# Reading a nanobody interface on a VOC domain-containing protein

Let's begin with the surface our nanobody covers. On the target, a VOC domain-containing protein, it takes in several strands, the adjoining loops and a helical stretch, with hydrophobic side chains lying among polar and charged ones.

Here is the target: MNIARLDHLVLTVTDIQRSCDFYERVLGFGITSFEENRKALTFGNQKINLHEAGKEFEPKAKAPIPGSADLCFIAKEPLDDVVTHLRNLAIPIEEGPVVCTGATSSILSVYIRDPDENLIEISNEIKK

And here is our starting nanobody: EVQLVESGGGVVQPGGSLRLSCAASGFTSDDVLMYWYRQAAGIERELIASIIDEIYIIYVDSVKGRFTISRDNSENTMYLQMNSLRAEDTGLYYCAASPEPDRDLVGNALKYWGQGTLVTVSS

Modelled complex:
């Protein structure tokens, strides 16, 4: 068995519109609708589907709990510009800058929280 | 053993310049994240700039455009060029280093600290 990639994940949130507003405003994600009223966050060649807590579409995770996610995104902008952007939006940086281990290299990271207190890491890859 | 030694602090008039140095020993890689912090009297230390690999640089807004962090990996020395100094820049300036990644996603990296060098901006 050879899996090529993670195609998408599902994030369960307390309020769809609040999450859409956050990810669009803070991370620059696209917002798309599909299948009448389902929402997804889009970025690069990937997406995150959203479920509202208590109204999840079946089949679903066994415990679809808002705030249970730790997510890491690689930013195209230099992290210095990301930090300025976050401060202009009054988004607290909970941790960082720090060096972490990324999937393919070391990464330079800062950490924030989304509306459900999910942990959001925003990083640049450290190229050798 | 990691050791960090700051130098270059002193007394300067407002609008003046200083260059701080941090000599590092006990690690041999440009993979070390290095920081400048400052501490004014009665206030917690604040991060002001960080650098890894000479090119991945972050500043806080209060120093951006006035301070320049740089690093000479051949000499294991980090510099802070401070221009257009203000009275608010007065404080004890610390070098810090995080020579290893701590953990994936979350965690406080182990930091090594220098003793600090005093910068006084007064007329």

Every structure and outcome here is computed, and nothing is measured. Residues are numbered sequentially along each chain, without an antibody numbering scheme. Edits are always to the binder, and each variant is built on and compared with the best design so far, the current lead.

## Tyr56 to Arg, Pro101 to Trp and Leu105 to Trp

In CDR2, Tyr56 rests against target Ile126 and hydrogen-bonds to the backbone of target Lys127. In CDR3, Pro101 meets target Val99 and Cys100, while Leu105 grazes target Asp70 and Tyr111.

Replacing all three brings a large predicted loss. The binder has no reliable placement, perhaps because the added bulk does not fit, though we cannot blame any one edit.

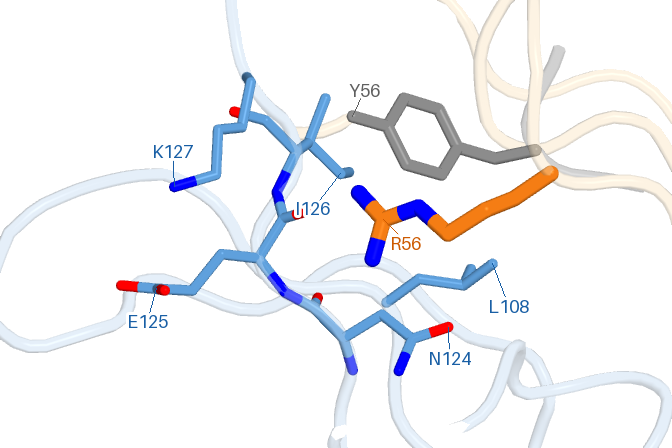
Tyr56 to Arg, laid onto the earlier pose near target Ile126 and Lys127, with the old side chain gray, the new one orange and target residues blue. Only one of the repeated predictions is pictured each time, with dashes for its possible hydrogen bonds; the text follows the consensus of the predictions, so the two can differ.

## Tyr35 to Glu

Tyr35, in CDR1, lies against target Pro97 and hydrogen-bonds to its backbone. With glutamate here, we get a far poorer predicted binder. Its position on the target becomes uncertain, plausibly because a carboxylate can neither cover the proline as a ring does nor donate that hydrogen bond.

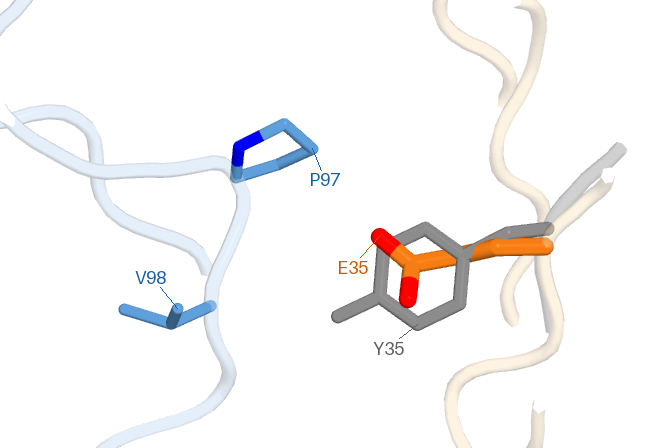
Tyr35 to Glu, beside target Pro97 and Val98.

## Ser98 to Gln

Now take Ser98 in CDR3, which has no lasting contact with the target. Glutamine is predicted to be advantageous, and this variant becomes the current lead.

The new residue lies against target Val98 and Val99 and hydrogen-bonds to the latter's backbone. Its longer reach probably explains the gain, even as binder Ile58 loses touch with target Leu108.

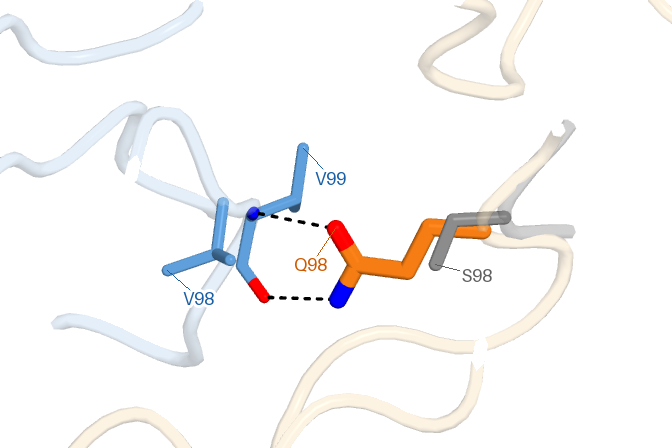
Ser98 to Gln, with target Val98 and Val99.

## Glu54 to Asp

Glu54, in CDR2, has no steady partner on the target. Shortening it to aspartate is predicted to be tolerated, without a gain, so we keep glutamate. Aspartate finds no partner either, and it carries the same charge.

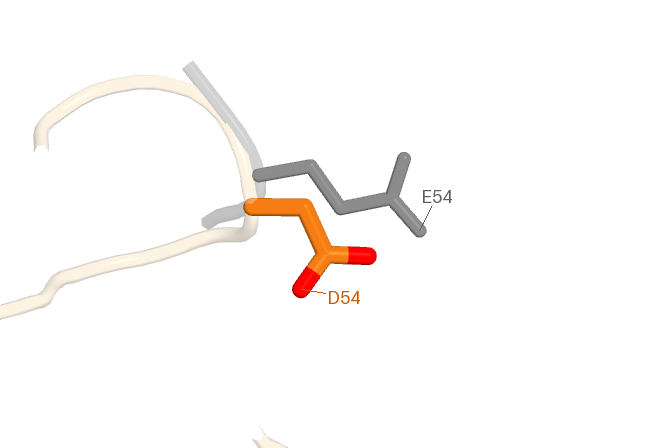
Glu54 to Asp, with no target residue close enough to draw.

## Tyr56 to Asp, Asp102 to Leu and Gly107 to Gln

Tyr56 still meets target Ile126 and Lys127. In CDR3, Asp102 forms backbone-to-backbone hydrogen bonds with target Val99 and Thr101, and Gly107 brushes target Glu95.

This variant is far inferior by the score and cannot be placed with confidence. Losing the ring or disturbing the shape of CDR3 could be responsible, but we cannot separate these effects.

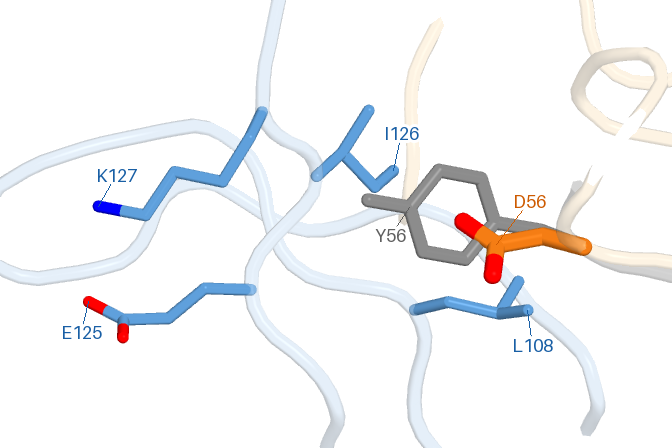
Tyr56 to Asp, laid onto the earlier pose near target Ile126 and Lys127.

## Asp31 to Ile, Tyr56 to His and Pro99 to Glu

In the current lead, Asp31 of CDR1 only skims target Lys128. Tyr56 contacts target Ile126 and Lys127, and Pro99 of CDR3 has no regular partner. Together the edits yield a predicted gain, and all three go forward.

Ile31 settles against target Val99 and Ile126. His56 touches target Leu108 and Ile126 and hydrogen-bonds to the backbone of target Glu125, while binder Glu99 stays unengaged. Elsewhere, binder Leu33 reaches target Pro97, and binder Ile52 and Ile58 reach target Leu108. Broader hydrophobic coverage is a likely reason, with the credit belonging to the set.

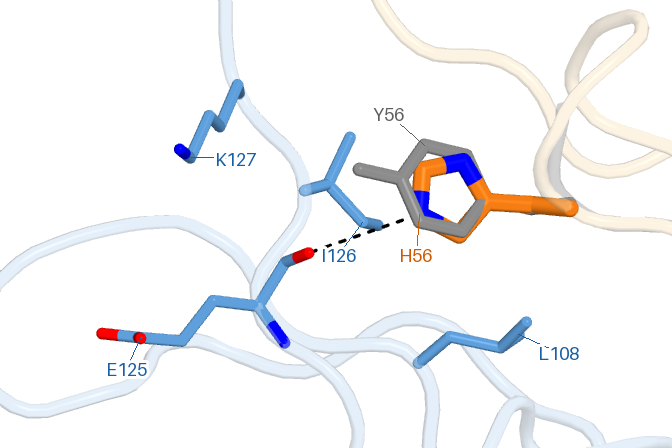
Tyr56 to His, among target Leu108, Glu125, Ile126 and Lys127.

## Tyr35 to Gly

What happens if we remove the side chain with which Tyr35 covers and hydrogen-bonds to target Pro97? The edit is predicted to be severely damaging.

Glycine holds no steady contact, and the binder shifts. Its Val32 and Ile52 find target Val99 and its Val60 finds target Arg87, but its Ile31 and Leu33 give up contacts. We can infer that the tyrosine helps anchor the whole arrangement.

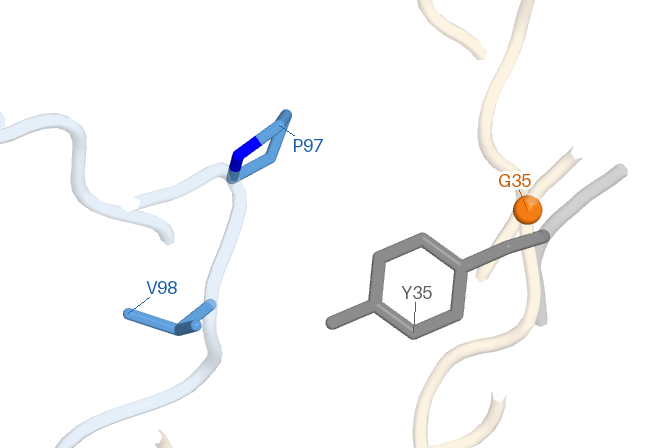
Tyr35 to Gly, beside target Pro97 and Val98.

## Gln98 to Asn

Gln98 lies along target Val98 and Val99, hydrogen-bonding to the backbone there. Asparagine offers the same amide on a chain one carbon shorter. The result is a poorer predicted binder. Those contacts fall away, suggesting that the amide is useful only if it reaches the strand.

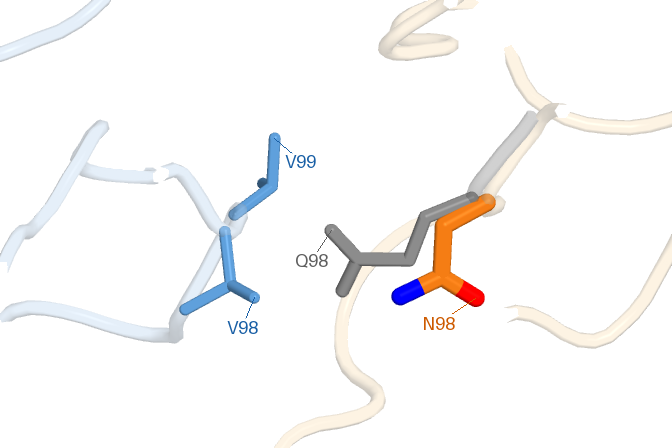
Gln98 to Asn, with target Val98 and Val99.

## Pro101 to Val

Binder Pro101 sits against target Val99. With valine in its place, the variant is superior by the score and becomes the current lead.

Val101 forms backbone-to-backbone hydrogen bonds with target Val99 and Thr101. Proline lacks a backbone NH, so supplying one probably lets this position pair with the strand. Binder Glu100 also gains contact with target Cys100, and binder Arg103 a salt bridge to target Asp70, although binder Ile31 and Ile58 lose some packing.

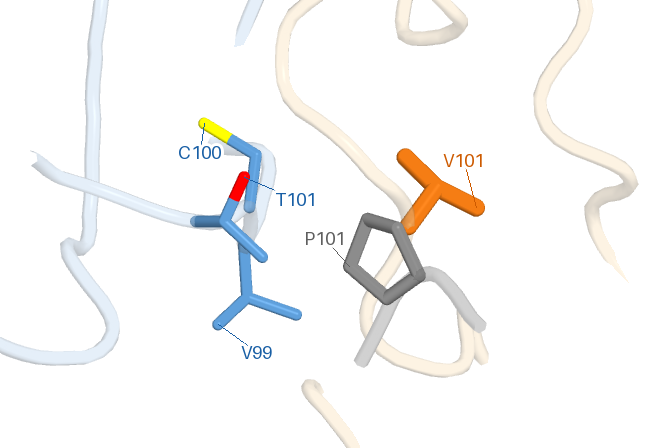
Pro101 to Val, alongside target Val99, Cys100 and Thr101.

## Tyr35 to Arg, Ile57 to Phe and Tyr59 to Phe

Tyr35 holds target Pro97 as before. In CDR2, Ile57 lightly touches target Asp80, and Tyr59 hydrogen-bonds to that aspartate through its own backbone. Here the predicted loss is large.

Both phenylalanines preserve the earlier contacts, whereas Arg35 keeps the hydrogen bond but no longer lies against the proline. That points to the missing ring, in line with glutamate and glycine at this position, though the other edits may contribute.

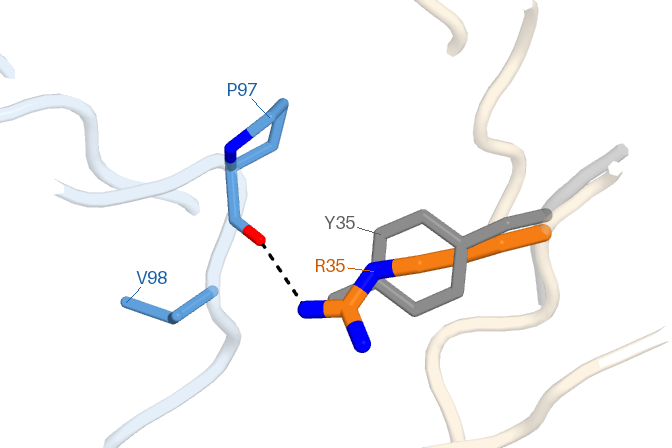
Tyr35 to Arg, beside target Pro97 and Val98.

## His56 to Asn

His56 hydrogen-bonds to the backbone of target Glu125 and leans on target Ile126. Asparagine comes out about level by the score, and histidine stays. Asn56 trades those contacts for one with target Leu108, so the histidine's particular interactions seem replaceable.

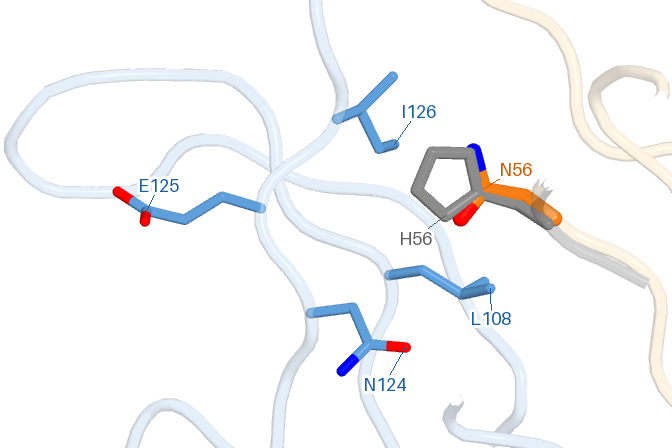
His56 to Asn, near target Leu108, Glu125 and Ile126.

## Glu100 to Tyr

In CDR3, Glu100 lies against target Val99 and Cys100 and hydrogen-bonds to target Ser106. Tyrosine makes this a much poorer predicted binder.

The ring keeps the packing, and the new residue hydrogen-bonds to target Thr101. But despite a few added contacts elsewhere, binder Val101 loses its backbone pairing and binder Arg103 its bridge to target Asp70. The larger side chain probably pushes the loop out of alignment.

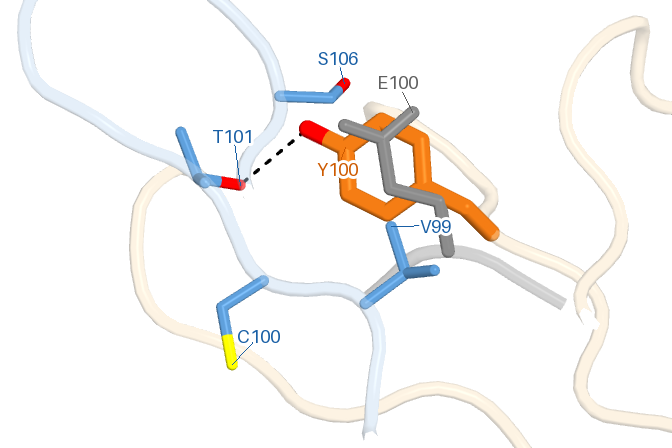
Glu100 to Tyr, with target Val99, Cys100, Thr101 and Ser106.

## Val32 to Ile

Back in CDR1, Val32 makes no sustained contact with the target. Isoleucine gives neither a clear predicted gain nor a loss, and is not adopted. It too stays unengaged, so the extra carbon apparently has little to do.

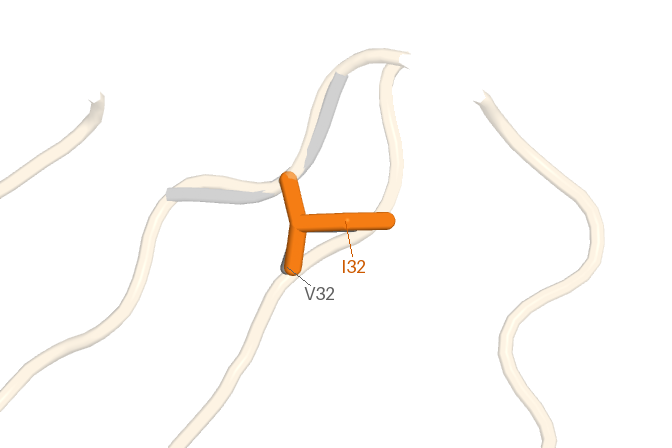
Val32 to Ile, with no target residue near enough to show.

## Gln98 to Ser

Gln98 now touches target Val98 and hydrogen-bonds to the backbone of target Val99. Returning to serine is predicted to be damaging. Serine holds neither contact, and renewed packing by binder Ile31 does not appear to compensate. As with asparagine, short reach is the likely problem.

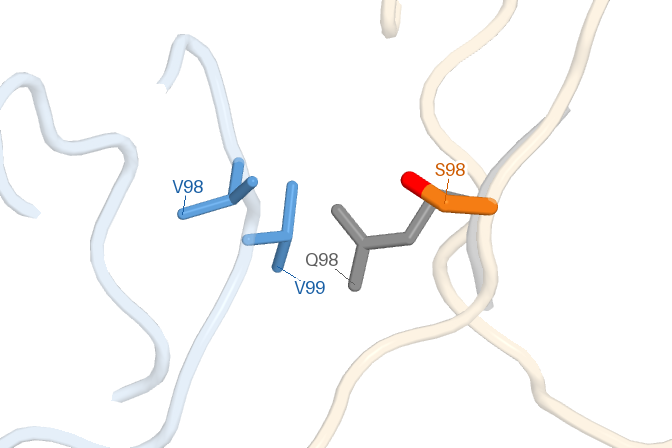
Gln98 to Ser, with target Val98 and Val99.

## Ile31 to Leu

Ile31 has only glancing contact with target Val99, Ser106, Ile126 and Lys128. Leucine gives a comparable predicted binder, leaving the current lead in place. It sits more firmly against target Val99 and Ile126, and the contacts do not explain why that brings no benefit.

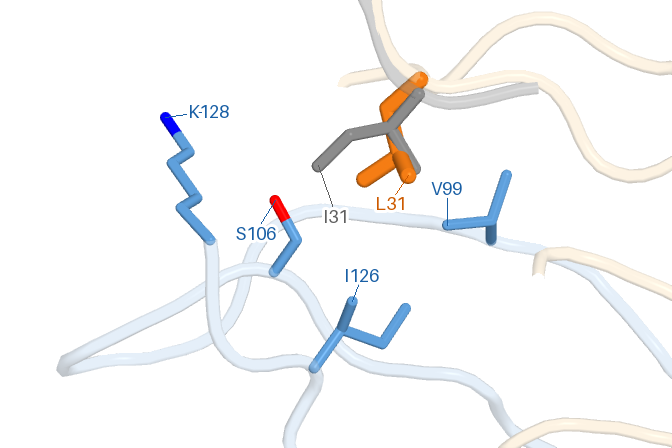
Ile31 to Leu, among target Val99, Ser106, Ile126 and Lys128.

## His56 to Tyr, Gln98 to Met and Arg103 to Val

His56 meets target Glu125 and Ile126, and Gln98 meets target Val98 and Val99. Arg103, in CDR3, reaches widely across the target: it forms salt bridges with Asp70 and Glu121, lies against Cys100 and Tyr111, and hydrogen-bonds to Tyr111 and, through backbone, to Thr101. The combination is inferior by the score and is set aside.

Tyr56 regains its original contacts, and Met98 touches both target valines without the hydrogen bond. Val103 retains only target Cys100, and binder Val106 loses target Tyr111. The missing polar interactions probably outweigh small additions elsewhere, but no edit is isolated.

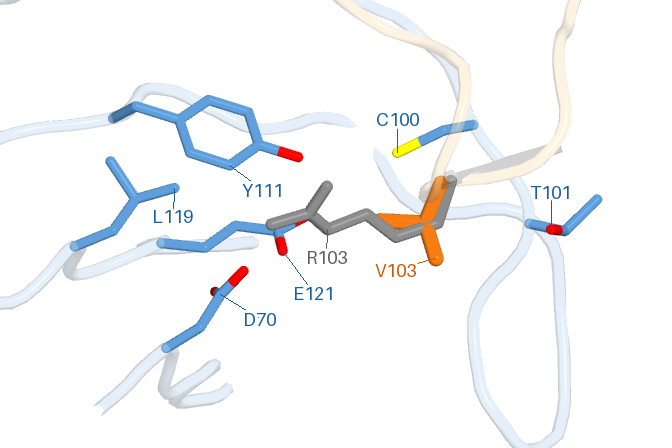
Arg103 to Val, near target Asp70, Cys100, Tyr111 and Glu121.

## The edits together: Ile31, His56, Gln98, Glu99 and Val101

Our best design carries Asp31 to Ile, Tyr56 to His, Ser98 to Gln, Pro99 to Glu and Pro101 to Val. It is a far better predicted binder than the start, with a confidently modelled interface.

Here is its sequence: EVQLVESGGGVVQPGGSLRLSCAASGFTSDIVLMYWYRQAAGIERELIASIIDEIHIIYVDSVKGRFTISRDNSENTMYLQMNSLRAEDTGLYYCAAQEEVDRDLVGNALKYWGQGTLVTVSS

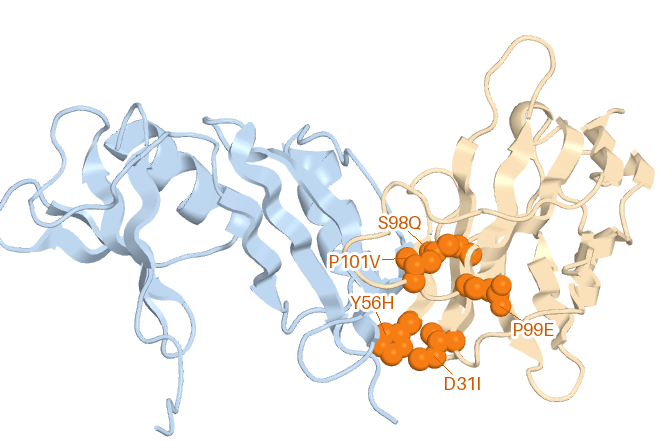
The whole final complex, with the target pale blue, the binder pale orange and side chains that differ from the start as orange spheres.

So what does this target want? The predictions favor hydrophobic cover over its Pro97, Val98, Val99, Leu108 and Ile126, supplied by binder Leu33, Leu47, Ile52 and Ile58, with Tyr35 offering both a ring and a hydrogen bond. Binder Tyr59 and Lys64 add polar links to target Asp80, and histidine or asparagine serves at position 56.

In CDR3, they favor the long amide of Gln98, glutamate over tyrosine at 100, and a backbone at 101 that can pair with the target strand. Arg103 complements target Asp70 and Glu121, though its contribution is not tested alone.

Conservative edits at binder positions 31, 32 and 54 change little. What the predictions suggest avoiding is removing the ring at 35, shortening the side chain at 98, or adding bulk that disturbs the backbone pairing of CDR3.